# Nanobody swaps against an HPr domain-containing protein

The target is an HPr domain-containing protein from *Exiguobacterium*: MEKTYHVTVERGFATLLTRCAHFALAHNVVIRLDSFRLEPTPEALVEALALPIGTHTELRLTVNDDSTVDEFERFLSTYQL

The starting nanobody, numbered sequentially along its chain: QVQLQESGGGLVQAGGSLRLSCTTSGLISSILSISWFRQAPGEEREFVGAIVLGDGGTDYADSVKGRFTISRDNAKNTFYLQMNSLKTEDTAVYYCAALVNVYPGGMRAKLYWGQGTQVTVSS

All structures and changes in binding described here are computed predictions, not measurements.

## Variant 1

The binder's Asp55 touches target Thr15, forms a salt bridge with Arg19 and hydrogen-bonds to Tyr79. Its Leu99 rests against target Leu45, Val46 and Leu49. Is Asp55→Pro with Leu99→Phe an improvement or a regression over the starting design?

A large predicted regression, with no reliable bound structure. Proline removes a charge and phenylalanine adds bulk, so either could be responsible.

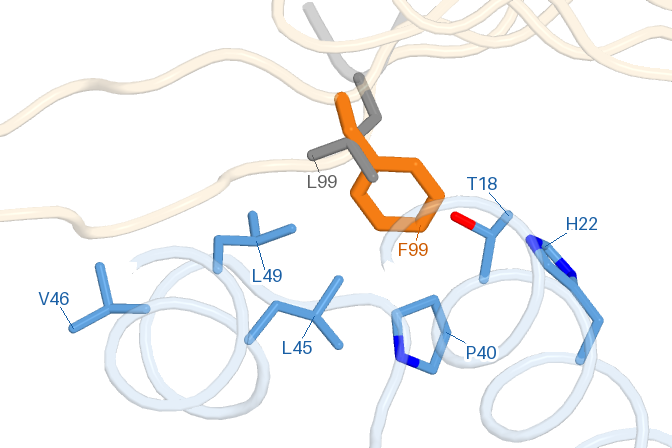
Leu99→Phe, with the old side chain gray, the new one orange and target residues, including Leu45, Val46 and Leu49, blue. These views use one predicted model apiece and draw its polar contacts as dashes; the text goes by what most predictions agree on, which may be fewer bonds.

## Variant 2

After Leu99→Trp alone, which replaces the leucine against target Leu45, Val46 and Leu49, does the binder bind more or less avidly?

Far less avidly, the prediction suggests. The binder shifts, setting Trp99 against target Thr18, Ala21, Pro40 and Val46, while binder Leu32 and Ala109 lose target Leu49. The indole is probably too large for the leucine's place.

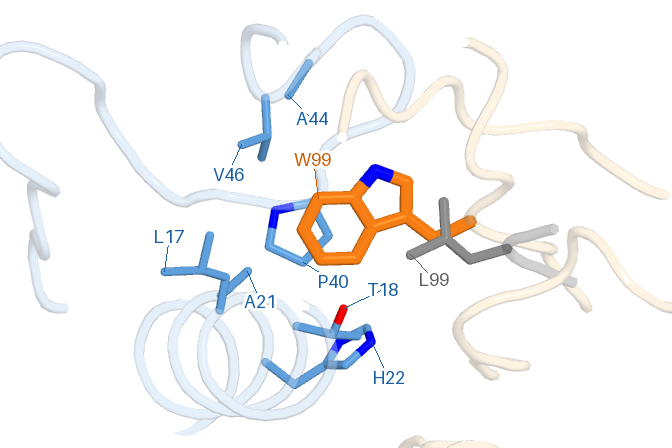
Leu99→Trp among target Thr18, Ala21, Pro40 and Val46.

## Variant 3

The binder's Leu111 leans on target Leu45. Could Leu111→Pro boost binding?

No, predicted binding falls sharply, and no convincing complex forms. Proline likely gives up the hydrophobic contact and may distort the backbone of the CDR3 loop.

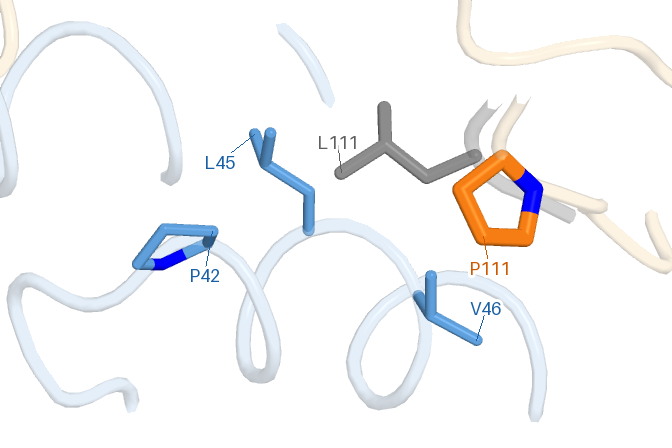
Leu111→Pro laid onto the earlier pose, near target Pro42, Leu45 and Val46.

## Variant 4

The binder's Ser33 lies against target His22 and hydrogen-bonds to it, while its Thr58 and Lys110 graze target Arg19 and Val46, respectively. Does it bind better with Ser33→Asn, Thr58→Glu and Lys110→Trp?

No, it is predicted to bind far worse, and its placement becomes uncertain. Disturbing the His22 bond is a plausible cause, though the swaps cannot be separated.

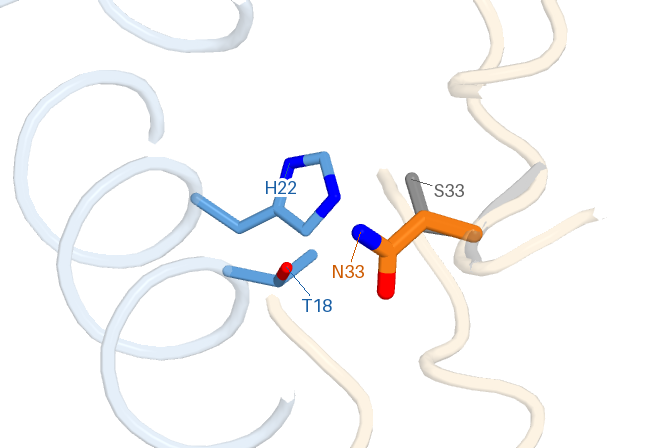
Ser33→Asn laid onto the earlier pose, beside target Thr18 and His22.

## Variant 5

The binder's Ala50 touches target His22, and its Leu99 spans target Leu45, Val46 and Leu49. Is Ala50→Thr with Leu99→Val an improvement or a regression?

A large regression in computed binding. Thr50 still meets His22, but Val99 reaches only Leu45, and binder Asp59 loses target Arg19 and His22. Valine may be too short, and threonine may crowd its neighbours.

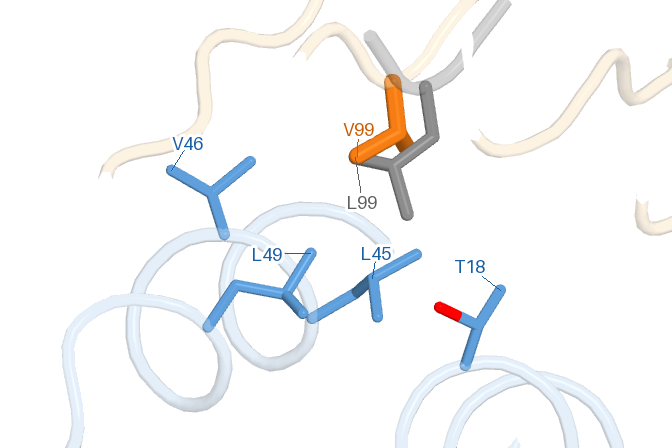
Leu99→Val facing target Leu45, Val46 and Leu49.

## Variant 6

The binder's Ser35 only brushes target His22. After Ser35→Asn, is binding more or less avid?

Much less avid, by prediction, with no dependable binding position. So faint a contact hardly explains the loss, but a larger polar group may be buried here without hydrogen-bond partners.

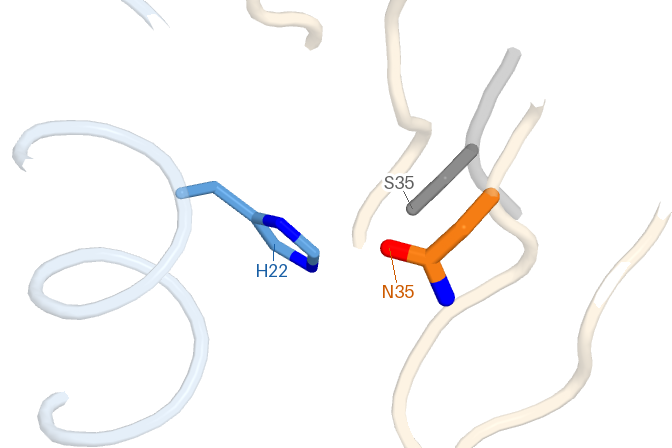
Ser35→Asn next to target His22.

## Variant 7

The binder's Ser35 skims target His22, and its Met107 lies against target Ala14 and Leu49. Could Ser35→Tyr with Met107→Ile strengthen binding?

No, modelled binding drops steeply, and the complex is poorly defined. Tyrosine may not fit at position 35, although the isoleucine could also contribute.

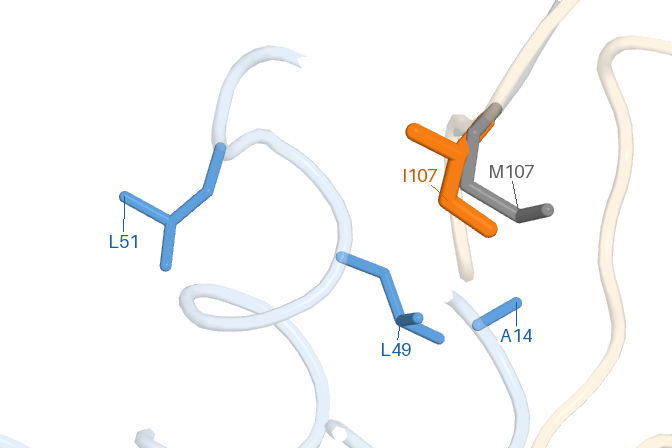
Met107→Ile laid onto the earlier pose, near target Ala14, Leu49 and Leu51.

## Variant 8

The binder's Leu32 touches target Leu49, and its Ser35 grazes target His22. Its Asp59 pairs with target Arg19, touches His22 and sits near the like-charged Glu71. Does it bind better with Leu32→Val, Ser35→Ile and Asp59→Glu?

Yes, predicted binding is better, making this the best design so far. Val32 meets target Thr18, and Ile35 reaches target Leu45. Glu59 gives up the salt bridge and stays near Glu71, but lies along target His22, Phe23 and Ala26 and hydrogen-bonds to His27. Binder Ala109 gains target Val46, while binder Ser33, Val52 and Asp55 lose some packing. A nonpolar residue at 35 and longer reach at 59 may outweigh those losses, though no swap is tested alone.

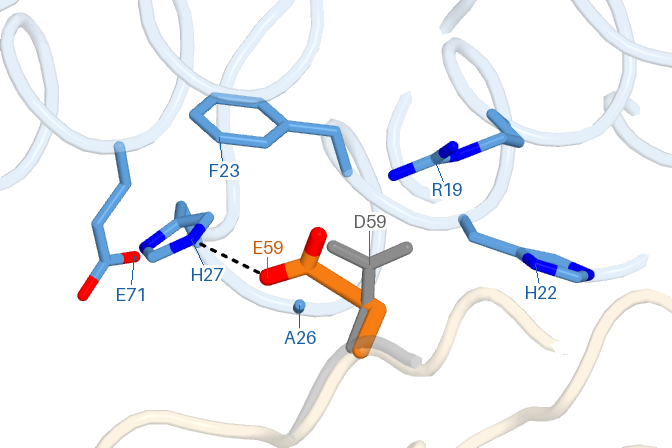
Asp59→Glu among target Arg19, His22, Phe23, Ala26 and His27.

## Variant 9

The binder's Ser33 still hydrogen-bonds to target His22. Is Ser33→His an improvement or a regression over the best design so far?

A large predicted regression, leaving no trustworthy bound arrangement. This lone swap suggests that a ring cannot fit where the small hydroxyl makes its bond.

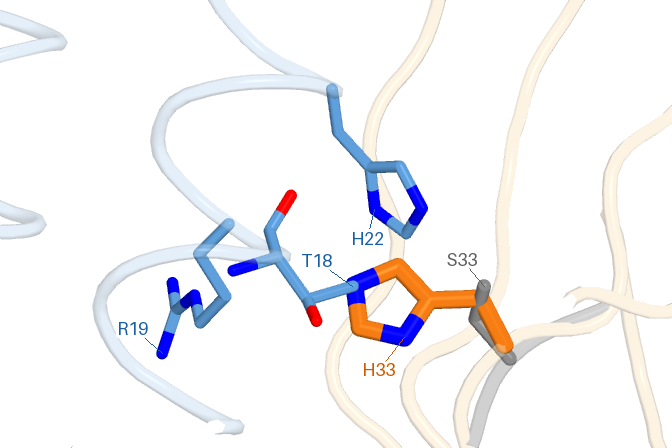
Ser33→His laid onto the earlier pose, near target Thr18, Arg19 and His22.

## Variant 10

The binder's Ser33 and Ala50 both contact target His22, and its Gly57 just reaches target Arg19. After Ser33→Tyr, Ala50→Asn and Gly57→Pro, does it bind more or less avidly?

Far less avidly, as modelled, and it cannot be placed reliably. Crowding around His22 seems likely, and proline may also strain CDR2.

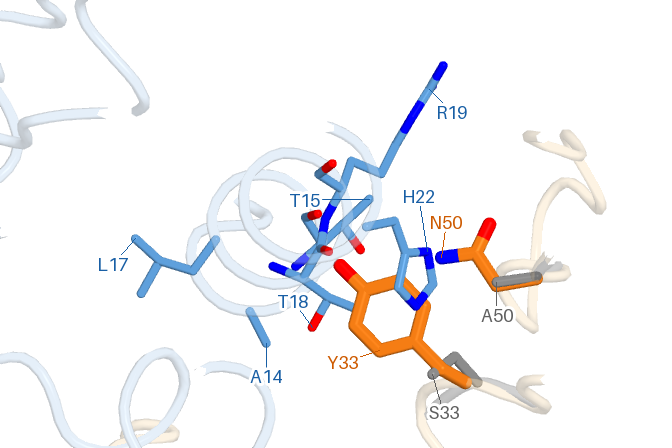
Ser33→Tyr and Ala50→Asn laid onto the earlier pose, by target Thr18, Arg19 and His22.

## Variant 11

The binder's Asp55 forms a salt bridge with target Arg19, while its Glu59 contacts target His22, Phe23, Ala26 and His27. Could Asp55→Gln with Glu59→Asn boost binding?

No, binding is expected to weaken greatly, and no clear complex emerges. Neutral glutamine cannot keep the salt bridge, and asparagine may fall short of His27. Either could matter.

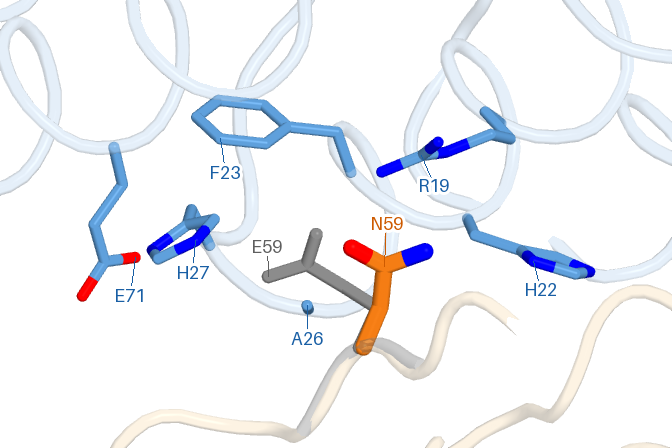
Glu59→Asn laid onto the earlier pose, near target His22, Phe23, Ala26 and His27.

## Variant 12

The binder's Ala50 rests on target His22, while its Gly54 has no lasting target contact. Does it bind better with Ala50→Gly and Gly54→Thr?

Yes, computed binding improves, and both swaps are carried forward. Gly50 scarcely meets His22, and Thr54 hydrogen-bonds to target Thr15. Binder Ile35, Val52 and Asp55 gain packing against target His22, Thr18 and Thr15, respectively. The new bond, the extra room or both may let the target helix sit closer.

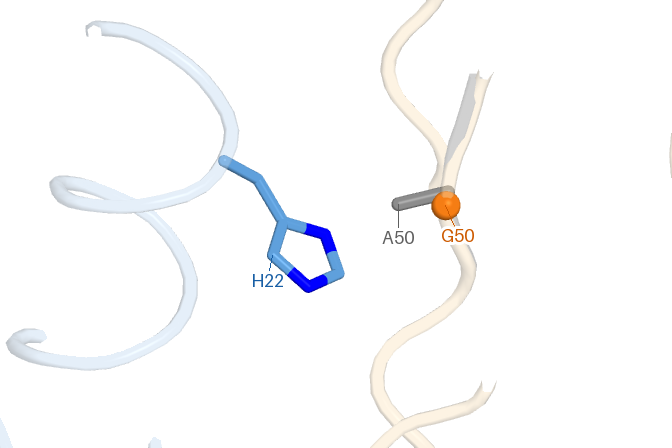
Ala50→Gly beside target His22.

## Variant 13

The binder's Gly50 brushes target His22, and its Glu59 runs along target His22, Phe23 and Ala26 to bond with His27. Is Gly50→Thr with Glu59→Ser an improvement or a regression?

A large regression in predicted binding. Thr50 presses on His22, while Ser59 only grazes Ala26. Binder Leu111 gains target Val46, but binder Val32 and Val52 lose target Thr18, and binder Ile35 loses His22. Serine is probably too short, and threonine may hold the helix away.

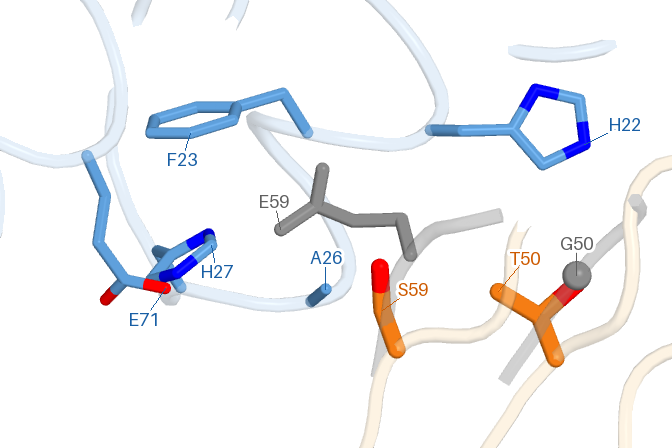
Glu59→Ser and Gly50→Thr near target His22, Phe23, Ala26 and His27.

## Variant 14

The binder's Met107 lies against target Leu49. After Met107→Asp, is binding more or less avid?

More avid, according to the prediction, so this becomes the best design so far. Asp107 makes no persistent target contact. Target Glu71 loses both its unfavorable closeness to binder Glu59 and its salt bridge with binder Lys65. These contacts do not clearly explain the gain.

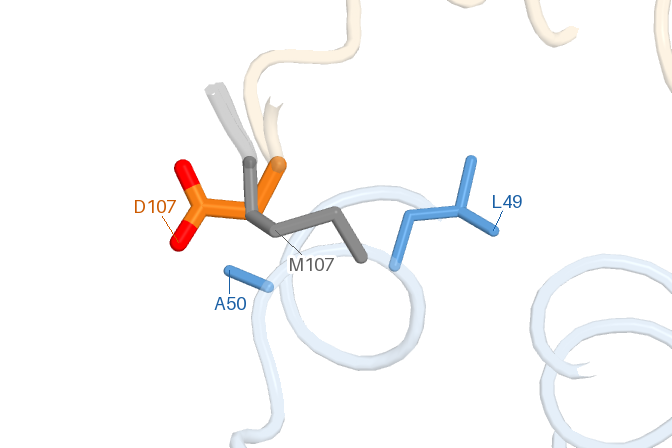
Met107→Asp near target Leu49 and Ala50.

## Variant 15

The binder's Ile35 touches target His22 and Leu45, while its Ile51 skims His22. Could Ile35→Val with Ile51→Gly tighten binding?

No, predicted binding declines. Both positions keep their contacts, binder Phe37 gains target Leu25, and binder Asp55 bonds to target Tyr79, although binder Glu59 again nears target Glu71. The contacts give no clear cause, but glycine at 51 may loosen the support for CDR2.

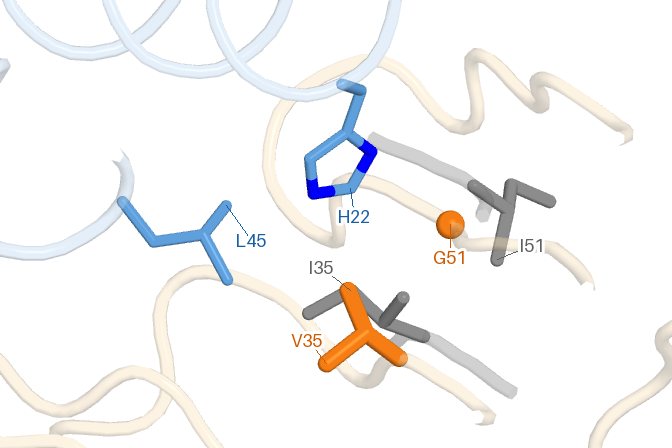
Ile35→Val and Ile51→Gly with target His22 and Leu45.

## Variant 16

The binder's Ile51 and Gly57 lightly touch target His22 and Arg19, respectively, and its Ala109 nestles against target Val46 and Leu49. Does it bind better with Ile51→Asn, Gly57→Gln and Ala109→Tyr?

No, modelled binding is far worse. Gln57 lies against Arg19, Tyr109 keeps only Leu49, and binder Phe37 trades target Leu45 for Leu25. Target Glu71 again approaches binder Glu59 and pairs with binder Lys65. Tyrosine may be too bulky, or losing Ile51 may unsettle the fold.

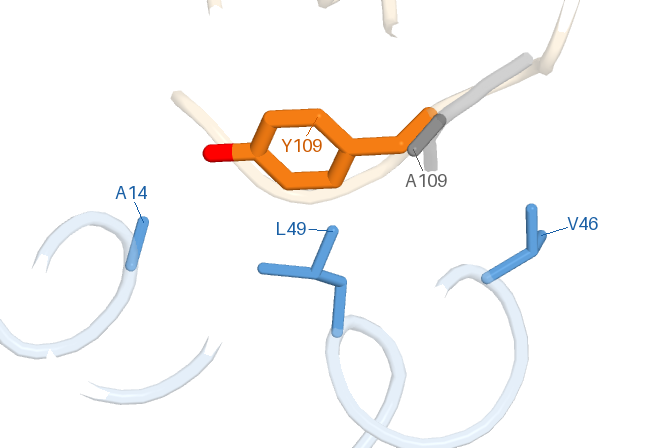
Ala109→Tyr beside target Ala14, Val46 and Leu49.

## Variant 17

The binder's Ser33 hydrogen-bonds to target His22, and its Ile35 sits against target His22 and Leu45. Is Ser33→Asp with Ile35→Asp an improvement or a regression?

A large computed regression, without a credible bound structure. Burying neighbouring negative charges beside a hydrophobic surface is probably costly.

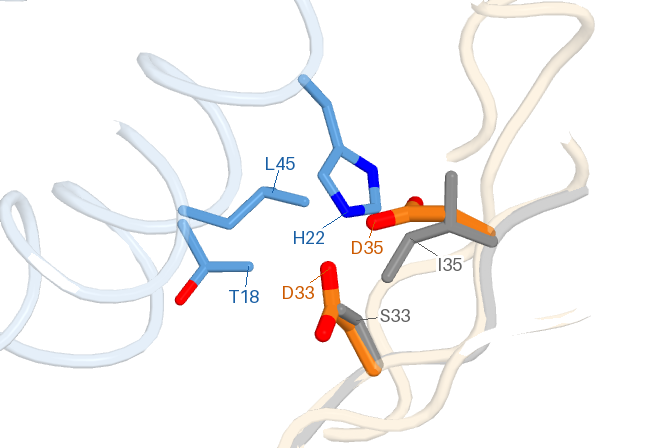
Ser33→Asp and Ile35→Asp laid onto the earlier pose, near target Thr18, His22 and Leu45.

## Variant 18

The binder's Lys110 makes only glancing contact with target Val46. After Lys110→Arg, does it bind more or less avidly?

Apparently neither: predicted binding is about level, and the swap is not kept. Arginine grazes Val46 too and keeps the positive charge, which likely explains why so little changes.

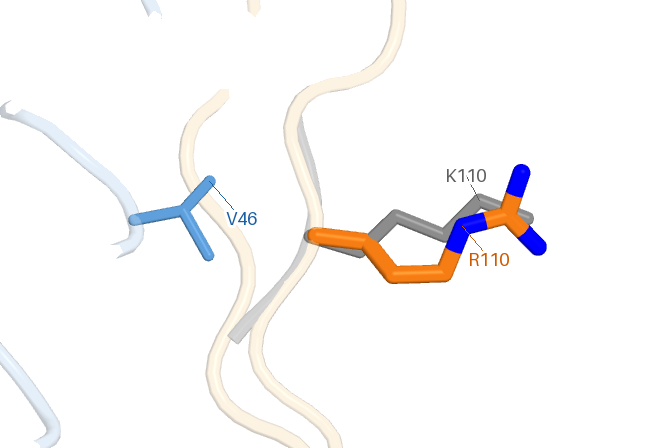
Lys110→Arg near target Val46.

## Variant 19

With binder Ser33 bonded to target His22 and binder Lys110 brushing target Val46, could Ser33→Val and Lys110→Asp boost binding?

No, predicted binding falls greatly, and the binder's position is unresolved. Valine has no hydroxyl for the His22 bond, though the charge reversal at 110 may also hurt.

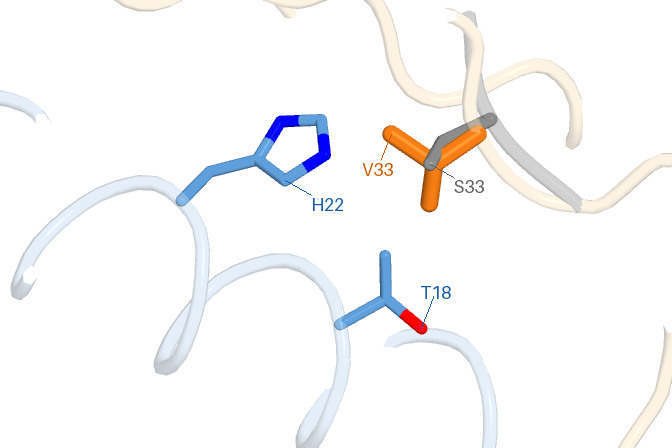
Ser33→Val laid onto the earlier pose, beside target Thr18 and His22.

## What the target wants from a binder

Variant 14 is the best overall and is predicted to bind far better than the start. It carries Leu32→Val, Ser35→Ile, Ala50→Gly, Gly54→Thr, Asp59→Glu and Met107→Asp.

Its sequence: QVQLQESGGGLVQAGGSLRLSCTTSGLISSIVSIIWFRQAPGEEREFVGGIVLTDGGTEYADSVKGRFTISRDNAKNTFYLQMNSLKTEDTAVYYCAALVNVYPGGDRAKLYWGQGTQVTVSS

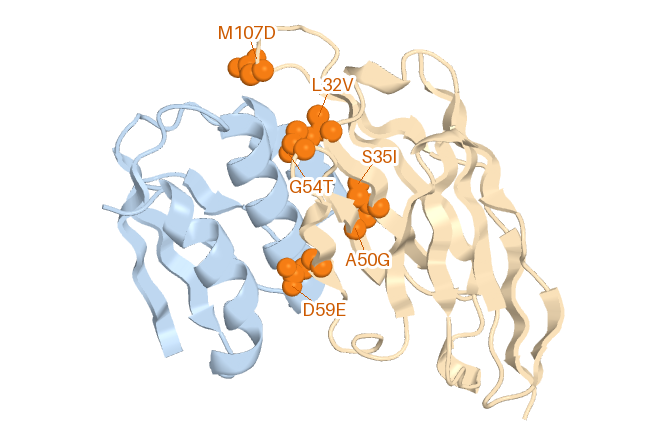
The final complex, with the target pale blue, the binder pale orange and side chains that differ from the start as orange spheres.

The predictions favor a close fit around target His22, with a small hydrogen-bonding serine at binder position 33, a nonpolar isoleucine at 35 and very little bulk at 50. Along the same helix, binder Val32 and Val52 cover target Thr18, and framework Phe47 covers target His22, Leu25 and Ala26.

Polar partners flank this centre. Binder Thr54 bonds to target Thr15, binder Asp55 pairs with target Arg19, and binder Glu59 and Asp62 bond to target His27. The swaps kept at 32, 35, 50, 54 and 59 arrive in groups, so their individual value remains an inference.

On the hydrophobic patch of target Pro42, Leu45, Val46 and Leu49, the predictions favor nonpolar side chains of matching size: binder Phe37, Leu99, Ala109 and Leu111. Binder position 107 does better with aspartate than with methionine despite losing its contact, and 110 accepts lysine or arginine.

Single swaps argue against histidine at 33, asparagine at 35, tryptophan at 99 and proline at 111. Less directly, the predictions also discourage the other replacements tried for Ser33 and Leu99, enlarging 50 or 109, replacing Ile51, neutralizing Asp55 and shortening Glu59.